The surface covered by this minibinder lay toward the C-terminal end of a SKP1-like protein from Pentapetalae. It was a stretch of helices and loops, with hydrophobic side chains interspersed among polar and charged ones.

Target sequence: MSSPTKILLKSSDGEVFEVDEAVALESQTIKHLIEDDCAGSNIPLPNVTSKILAKVIEYSKRHVEASSKTEDKAAEDELKVFDAEFVKVDQGTLFDLILAANYLNIKSLLDLTCQTVADMIKGKTPEEIRKTFNIKNDFTPEEEEEVRRENAWAFE

Starting binder: NKKAEKILKFIEERLEKLRKNAQNEDEKIFVIILMALIVLVKKIIENPDASDEEKKDFLEWVIDVLVELKLFQ

Structure prediction before any mutation:
């Protein structure tokens, strides 16, 4: 088996990561850059720090590996455990992963991380959500009434 | 599902506008909340087992979140 093609990714803080092309192609954004650009140049990712890019690469490598083991129930279960552990990170890291997955258009990672945040907010009052994310409540009654009036369709 | 689809489209349009302009931590949090709401709304649209009342209660909650967090604008 020949060596896989390598893609060079450059983080916003300048670190270069060498990954197999299959791993890079998990990102539709990177896929399009490969198709539009030439081999041999590193691909700059100005919105993704090296810390976050390393985690994205870890995720993508594991999912590429799992795709070669279709119909293996044990491998599928191990991937589910991996995903569950992958999102056990601090809130700031989780948010950075979401933004990176969105920028890089990695659907499975975006689904996983957004679902994690969705679980955090589902069923909470707006006040509880503000406390969870440290959001200020500076909405006046006049502003609220205007929003409701301008968007009456939503309140039917 | 008609109302849910309108809310989904509204959230997606708001997300696009905010994502282009997001520069600070508060705006990043709002982008993230909008993306999470999209996930939840899509799931309720796709859920054949949710009753009409469950969908109504959920959508009212989504709207309350959007209003109270100033994400409706």
């Amino acid at each position: 088996m020949s060596s896989p093609t390598k893609i060079l990714l450059k983080s916003s803080d300048g670190e270069v990561f060498e990954v197999d092309e299959a791993v890079a192609l998990e990102s539709q954004t990177i896929k399009h850059l490969i198709e539009d650009d030439c081999a041999g140049s590193n691909i700059p990712l100005p919105n993704v720090t090296s810390k976050i890019l390393a985690k994205v690469i870890e995720y993508s490598k594991r999912h590429v590996e799992a795709s070669s083991k279709t119909e293996d129930k044990a491998a599928e279960d191990e991937l589910k455990v991996f995903d569950a552990e992958f999102v056990k990170v601090d809130q700031g890291t989780l948010f950075d992963l979401i933004l990176a997955a969105n920028y890089l258009n990695i659907k499975s990672l975006l689904d996983l991380t957004c679902q994690t945040v969705a679980d955090m907010i589902k069923g909470k009052t707006p006040e509880e959500i503000r406390k969870t994310f440290n959001i200020k409540n500076d909405f006046t009654p006049e502003e609220e009434e205007e929003v409701r009036r301008e968007n009456a369709w939503a309140f039917e | 599902n008609k109302k849910a689809e309108k809310i989904l489209k509204f959230i997606e349009e708001r997300l696009e506008k905010l994502r282009k302009n997001a520069q600070n931590e508060d705006e990043k949090i709002f982008v993230i909340i909008l993306m999470a709401l999209i996930v939840l709304v899509k799931k309720i649209i796709e859920n054949p087992d949710a009753s009409d009342e469950e969908k109504k209660d959920f959508l009212e909650w989504v709207i309350d979140v959007l209003v109270e967090l100033k994400l409706f604008q």

The binder had three helices. Its second lay along the target from Phe95 to Ile135, while its third helix and tail reached from Ile121 to Phe155. Throughout, residues numbered up to 73 belong to the binder, and higher numbers to the target. All structures and binding outcomes here were computed, and none was measured.

## Variant 1: R19K, D26Q, F30N

In the starting design, Arg19 grazed the target's Asn102, Asp26 had no steady partner, and Phe30 rested on Ile135. With these substitutions the modelled interaction got stronger, and the variant became the current lead. Lys19 hydrogen-bonded to Asn102, and Gln26 took over the contact with Ile135 that Asn30 gave up. Either new contact may have helped.

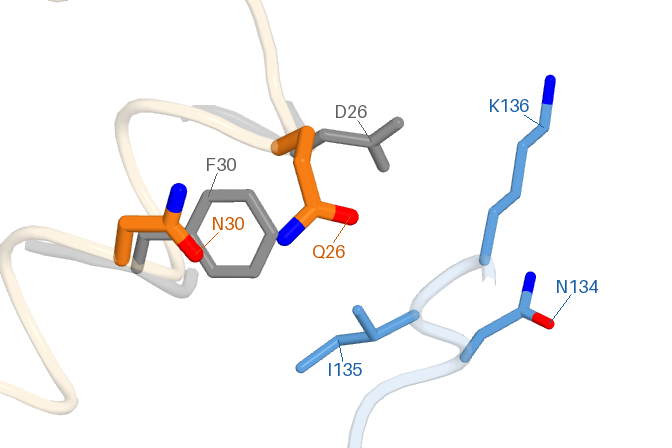
D26Q and F30N near Asn134, Ile135 and Lys136, with old side chains gray, new ones orange and target residues blue. Each close-up shows one of several predicted models, with close polar atoms joined by dashes; the text goes by what most predictions agree on, which may be fewer bonds.

## Variant 2: L37Q, V39T, N47D

On the second helix, Leu37 lay against Ile121, and Val39 against Cys114, Gln115 and Ala118; Asn47, in a loop, had no lasting contact. This variant was predicted to bind more weakly and was dropped. Gln37 only brushed Ile121, and Thr39 kept just Gln115. Polar groups probably suited this largely nonpolar patch poorly.

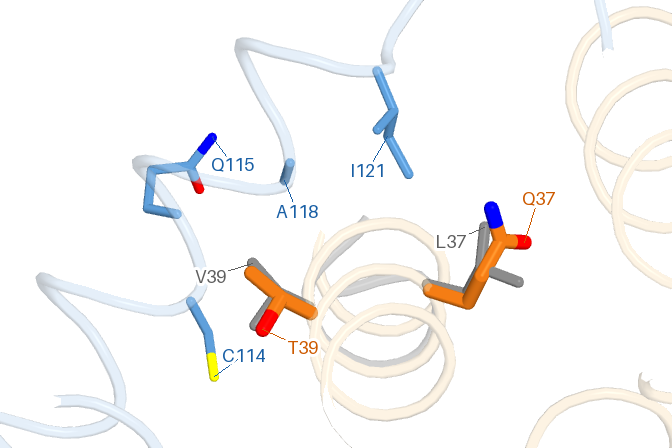
V39T and L37Q beside Cys114, Gln115, Ala118 and Ile121.

## Variant 3: I29A, L37F, I63Y

Ile29 sat between Phe95 and Ile135, Leu37 touched Ile121, and Ile63 met Ala154 and Phe155. The variant ranked far worse than the current lead. Phe37 still reached Ile121, and Tyr63 added hydrogen bonds to the backbone of Arg148 and Asn151, but Ala29 lost Phe95 and scarcely reached Ile135. That lost hydrophobic packing was one plausible cause.

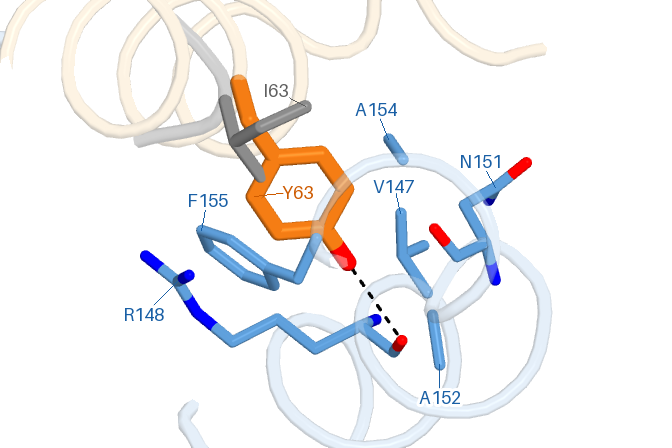
I63Y among Val147, Arg148, Asn151, Ala154 and Phe155.

## Variant 4: A36S, L37I, L69Y

Ala36 nestled against Val117 and Ala118, Leu37 against Ile121, and Leu69 against Arg130. The change was computed to be strongly unfavorable, so the lead stood. Ser36 kept its neighbors, Ile37 nearly lost Ile121, and Tyr69 hydrogen-bonded to the backbone of Pro126 and Arg130, while Glu68 lost its backbone bond to Arg130. Burying the serine hydroxyl or accommodating the tyrosine ring may have been costly.

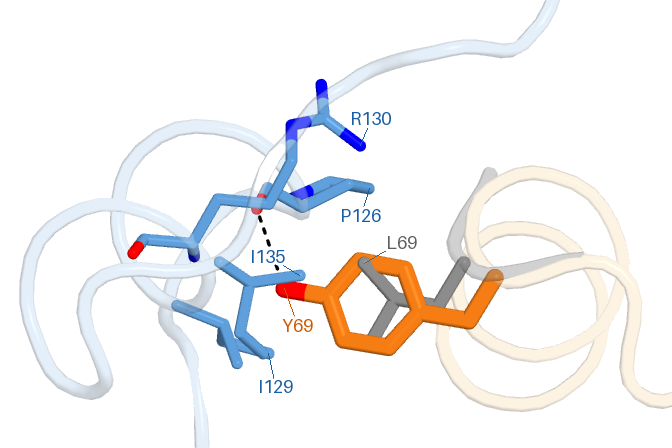
L69Y beside Pro126, Ile129, Arg130 and Ile135.

## Variant 5: A36E, L37V, I63F, F72Q

Ala36 faced Val117 and Ala118, Leu37 faced Ile121, Ile63 met Ala154 and Phe155, and the tail's Phe72 covered Val147 and Asn151. This combination was expected to be a much weaker binder and was discarded. It could not be placed reliably on the target, leaving no contacts to interpret. On chemical grounds, a charged glutamate in alanine's snug, nonpolar spot was a suspect.

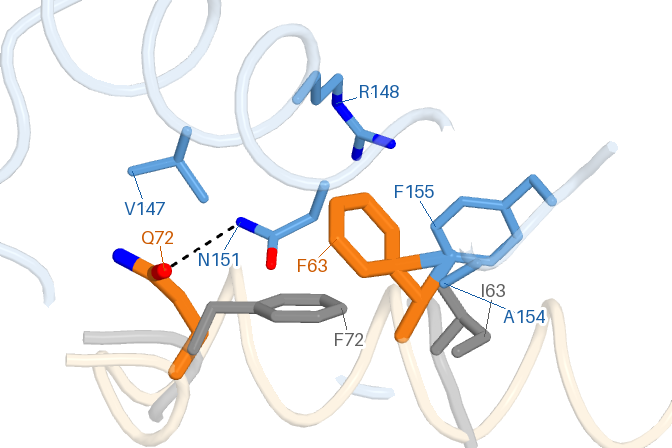
I63F and F72Q with Val147, Asn151, Ala154 and Phe155.

## Variant 6: L37F, L40R, Q73F

Leu37 touched Ile121, Leu40 spanned Ala118, Ile121 and Lys122, and the terminal Gln73 skimmed Val147. The modelled interaction got much weaker, and nothing was kept. Phe37 held on to Ile121, and Phe73 found no stable partner. Arg40 retained only Ala118 and brought its positive charge near Lys122, suggesting repulsion on top of lost packing.

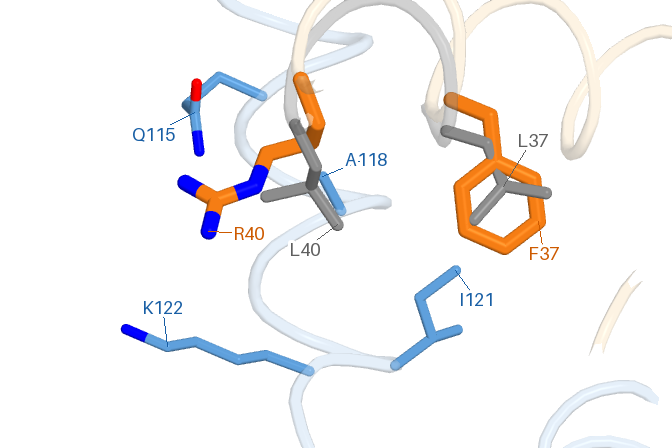
L40R and L37F near Ala118, Ile121 and Lys122.

## Variant 7: I29Y, V67M, L69E, K70L

Ile29 contacted Phe95 and Ile135, and Val67 touched Glu144, Val147, Arg148 and Phe155. Leu69 leaned on Arg130, while Lys70 lay over Phe139 and formed a salt bridge with Asp138. The variant ranked far below the current lead. Tyr29 left Phe95, Met67 shifted toward Asn151, Glu69 lost steady contact, and Leu70 moved to Val147 and Asn151, giving up the salt bridge. Any of these disruptions could have contributed.

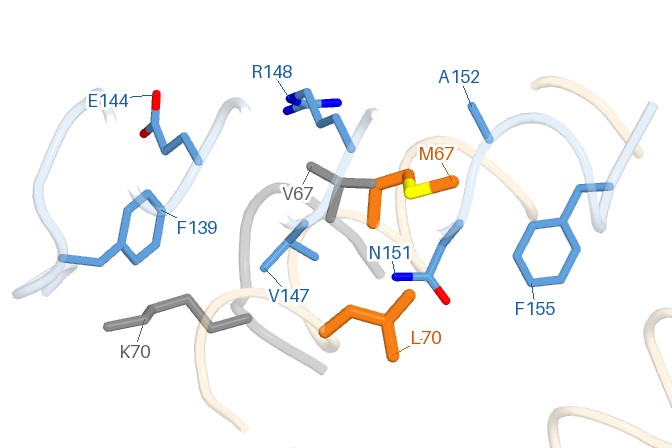
V67M and K70L among Phe139, Val147, Arg148, Asn151 and Phe155.

## Variant 8: F10Y, W61L, E68Q

Phe10 rested on Trp153. Trp61 covered Ile121 and Lys122 and hydrogen-bonded to the backbone of Lys124. Glu68 touched Pro126 and held Arg130 through a salt bridge and a backbone hydrogen bond, but sat near the like-charged Glu144. Predicted binding was far weaker, and the lead stayed. Tyr10 kept Trp153, and Gln68 hydrogen-bonded to Arg130 and Glu144. Leu61, however, merely grazed Gly123 and Lys124, and neighboring binder residues lost contacts too, pointing to the missing tryptophan.

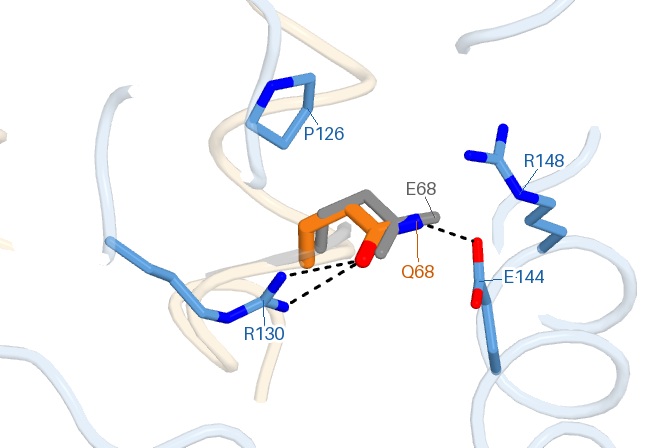
E68Q beside Pro126, Arg130 and Glu144.

## Variant 9: I29Q, L69M, K70F

Ile29 bridged Phe95 and Ile135, Leu69 met Arg130, and Lys70 engaged Asp138 and Phe139. These substitutions were computed to be highly unfavorable and were set aside. Gln29 kept both neighbors and bonded to the backbone of Phe133, Met69 moved to Ile135, and Phe70 retained only Phe139. A polar amide among hydrophobic residues and the lost salt bridge were both possible costs.

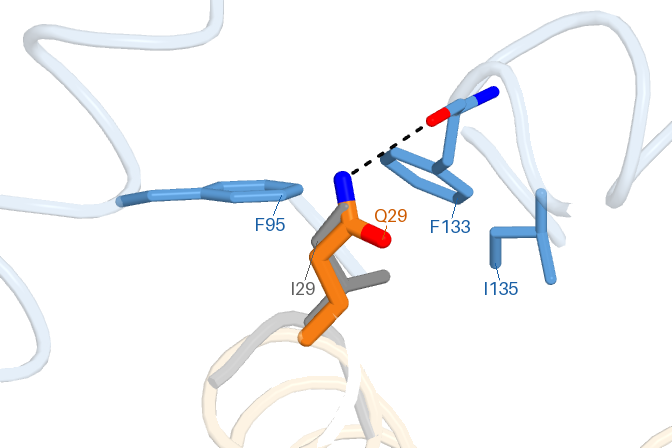
I29Q among Phe95, Phe133 and Ile135.

## Variant 10: K43L, I63M, E68Q

Lys43 hydrogen-bonded to Gln115, Ile63 touched Ala154 and Phe155, and Glu68 paired with Arg130. The variant ranked about level with the current lead, which remained in place. Leu43 lost the hydrogen bond, Met63 kept the same partners, and Gln68 again bonded to Arg130 and Glu144. This apparent tolerance of E68Q strengthened the case against W61L in variant 8.

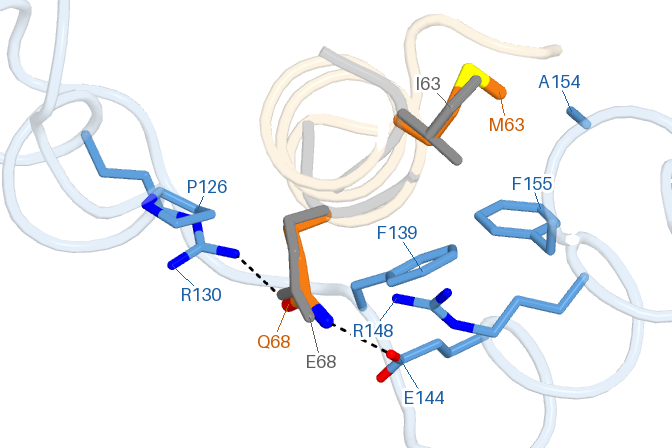
E68Q and I63M with Arg130, Glu144, Ala154 and Phe155.

## Variant 11: I7L, K19Y, L69N

On the first helix, Ile7 touched Trp153 and Lys19 bonded to Asn102; on the third, Leu69 lay against Arg130. The result was expected to be a weaker binder and was not retained. Leu7 slipped off Trp153, Tyr19 touched Asn102 without a hydrogen bond, and Asn69 stayed by Arg130 with less nonpolar surface to offer. Several small losses may have added up.

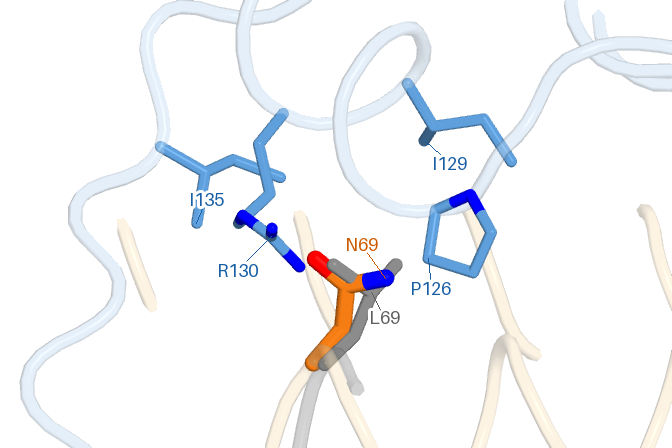
L69N near Pro126, Ile129, Arg130 and Ile135.

## Variant 12: I33V, I63Y, V67A

Ile33 lightly touched Ile121, Ile129, Phe133 and Ile135. Ile63 met Ala154 and Phe155, and Val67 reached Glu144, Val147, Arg148 and Phe155. The modelled interaction was essentially unchanged, as was the lead. Val33 settled on Phe133, Tyr63 added contacts with Arg148 and Asn151, and Ala67 kept only Arg148. Gains may have offset losses, and I63Y now looked a less likely culprit in variant 3.

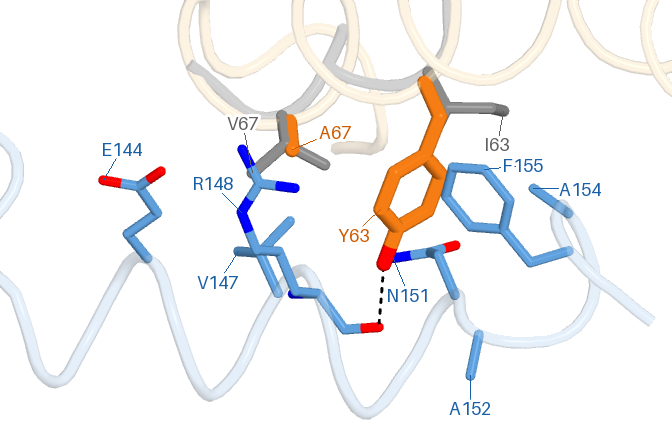
I63Y and V67A among Val147, Arg148, Asn151 and Phe155.

## Variant 13: Q26E, N30M, E68Q

Gln26 rested on Ile135, Asn30 had no steady partner, and Glu68 paired with Arg130. Predicted binding stayed about the same, and the variant was not adopted. Glu26 drew back from Ile135 as Met30 took it up, and Gln68 hydrogen-bonded to Glu144. It seemed that either position 26 or position 30 could cover Ile135.

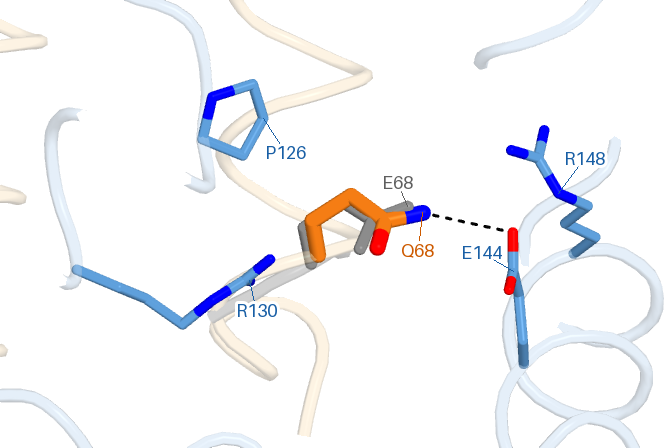
E68Q with Pro126, Arg130, Glu144 and Arg148.

## Variant 14: K19E, K43D, F72V

Lys19 hydrogen-bonded to Asn102, Lys43 did likewise to Gln115, and Phe72 covered Val147 and Asn151. This variant was predicted to bind more tightly and became the current lead. Glu19 preserved the bond, Asp43 only skimmed Gln115, and Val72 kept both partners. Elsewhere, Leu69 gained Ile129, while Glu68 lost its salt bridge. The contacts did not clearly explain the improvement.

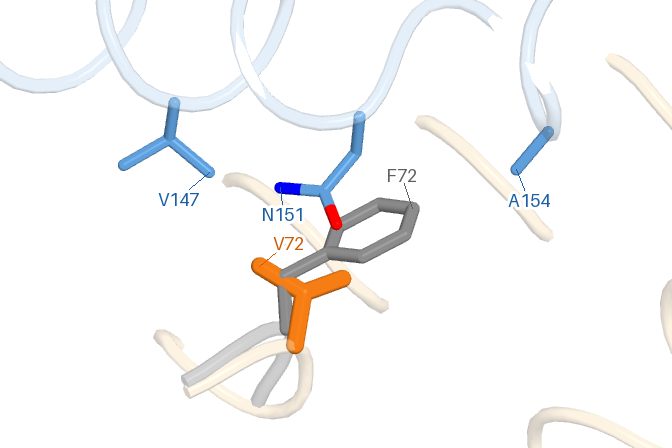
F72V beside Val147, Asn151 and Ala154.

## Variant 15: K3R, E25R, D52E, K70R

Lys3 brushed the target's last residues, Glu25 and Asp52 had no lasting contacts, and Lys70 engaged Asp138 and Phe139. The modelled interaction got stronger, and all four substitutions entered the current lead. Arg3 hydrogen-bonded to the backbone of Phe155, and Arg25 to that of Phe133 and Asn134; Glu52 remained unengaged. Arg70 kept its partners and added a bond to the backbone of Asp138 and a salt bridge with Glu143. Arginine's long reach and multiple hydrogen-bond donors probably suited these sites, though no single substitution could be credited.

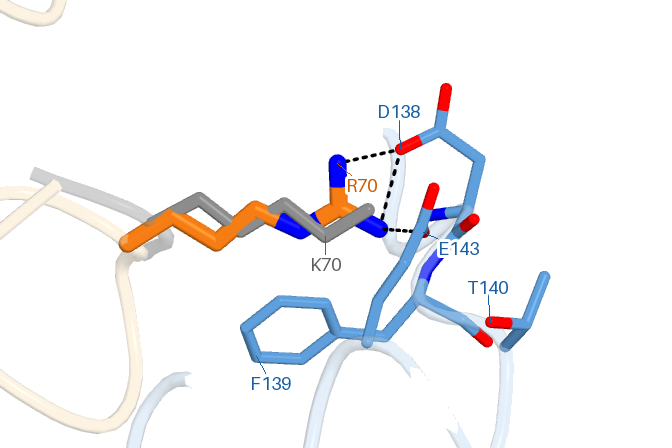
K70R with Asp138, Phe139 and Glu143.

## Variant 16: E19S, V31L, I32W

Glu19 bonded to Asn102, Val31 grazed Leu99, and Ile32 sat among Phe95, Ile98, Leu99 and Val117. The variant ranked much worse, leaving the lead intact. Ser19 and Leu31 made no steady contact, and Trp32 kept only Phe95 and Ile98. Tryptophan was perhaps too bulky for this hollow, although the lost hydrogen bond may also have mattered.

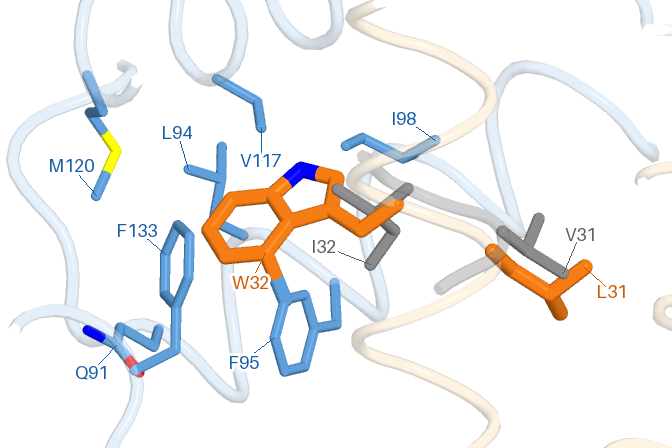
I32W and V31L near Phe95, Ile98, Val117 and Phe133.

## Variant 17: I63E, V67I, E68K, V72F

Ile63 touched Phe155, Val67 touched Val147 and Phe155, Glu68 met Pro126 and Arg130, and Val72 lightly brushed Val147 and Asn151. The change was computed to be roughly neutral and was not carried forward. Glu63 formed a salt bridge with Arg148, Ile67 shifted toward Glu144 and Arg148, and Phe72 reached Phe155. Lys68 kept the backbone bond to Arg130, which, being independent of side-chain charge, may explain this position's tolerance.

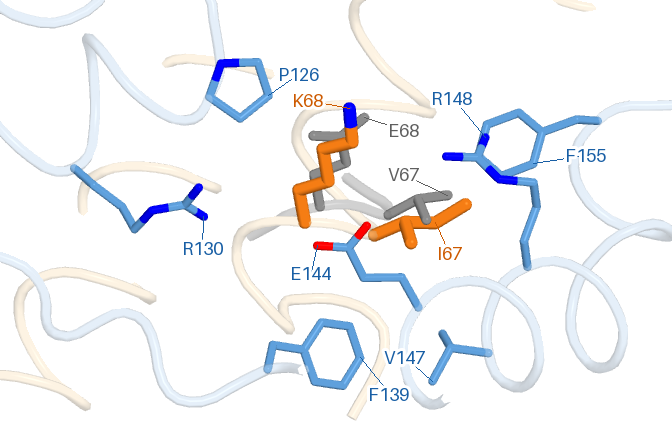
E68K and V67I among Pro126, Arg130, Glu144, Val147 and Arg148.

## Variant 18: K6R, I7F, E19K

Lys6 skimmed Trp153, Ile7 by now had no steady contact, and Glu19 bonded to Asn102. The variant was expected to bind about as well as the current lead, which was kept. Arg6 bonded to the backbone of Glu156 and Phe7 reached Phe155, while Lys19 lost the hydrogen bond. These peripheral changes may have been minor or may have cancelled out.

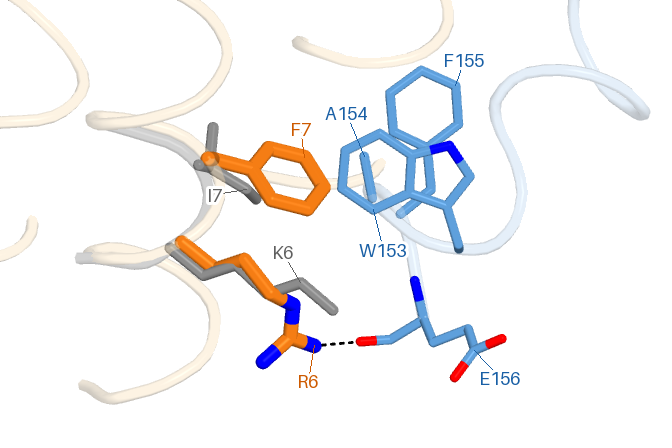
K6R and I7F beside Trp153, Phe155 and Glu156.

## Variant 19: V31E, L40R, W61V

Val31 grazed Leu99, Leu40 spanned Ala118, Ile121 and Lys122, and Trp61 covered the latter two while bonding to the backbone of Lys124. Predicted binding weakened sharply, and the variant was dropped. Glu31 had no stable partner, Arg40 again sat near the positive Lys122, and Val61 hardly reached Lys124. Echoing variants 6 and 8, this suggested that covering Ile121 and Lys122 mattered.

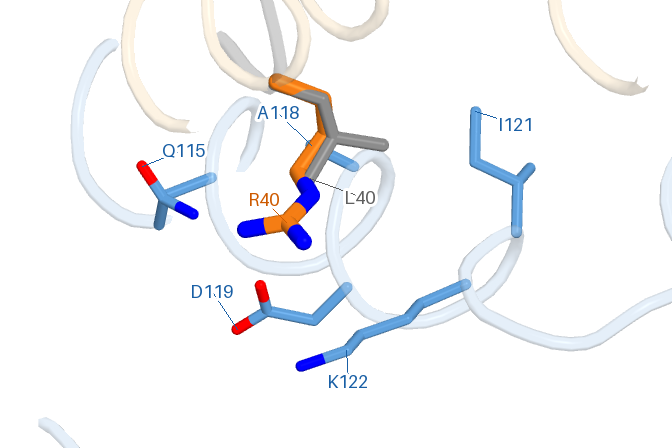
L40R beside Ala118, Ile121 and Lys122.

## The final design and what the target wants

The best design was variant 15, which ranked far better than the start and had a confidently predicted interface. It carried K3R, R19E, E25R, D26Q, F30N, K43D, D52E, K70R and F72V.

Final binder: NKRAEKILKFIEERLEKLEKNAQNRQEKINVIILMALIVLVKDIIENPDASEEEKKDFLEWVIDVLVELRLVQ

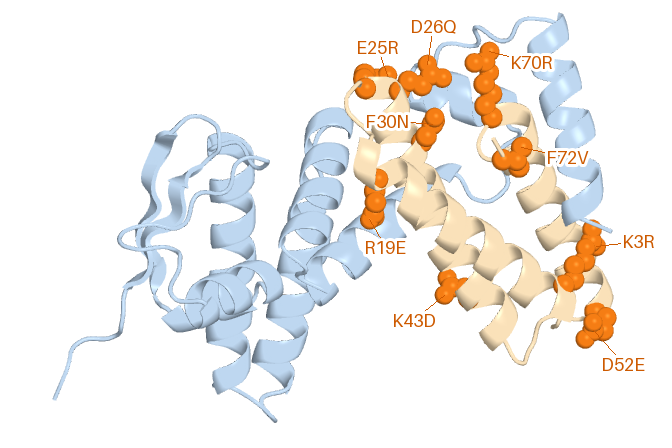
The final complex, with the target pale blue, the binder pale orange and side chains that differ from the start as orange spheres.

Because substitutions always came in groups, the lessons for individual positions remained inferences. The predictions favored a nonpolar face on the binder's second helix: medium-sized Ile29 and Ile32 against the target's Phe95 patch, small Ala36 against Val117 and Ala118, and Val39 and Leu40 along the stretch from Cys114 to Lys122. On the third helix, they favored Trp61, with its broad ring and backbone hydrogen bond, and Leu69 beside Ile129 and Arg130.

Around that core, they favored polar side chains with reach: a positive residue at 70 for Asp138 and Glu143, arginines at 3 and 25 for the target's backbone, and a hydrogen-bonding partner for Asn102 at 19. Positions 43, 63 and 68 accepted varied chemistry.

The predictions argued against polar substitutions in the hydrophobic face, markedly smaller or larger residues at 29, a bulky ring at 32, a positive charge at 40 beside Lys122, shrinking Trp61, and removing the charge at 70. New hydrogen bonds did not rescue variants that also disturbed the core.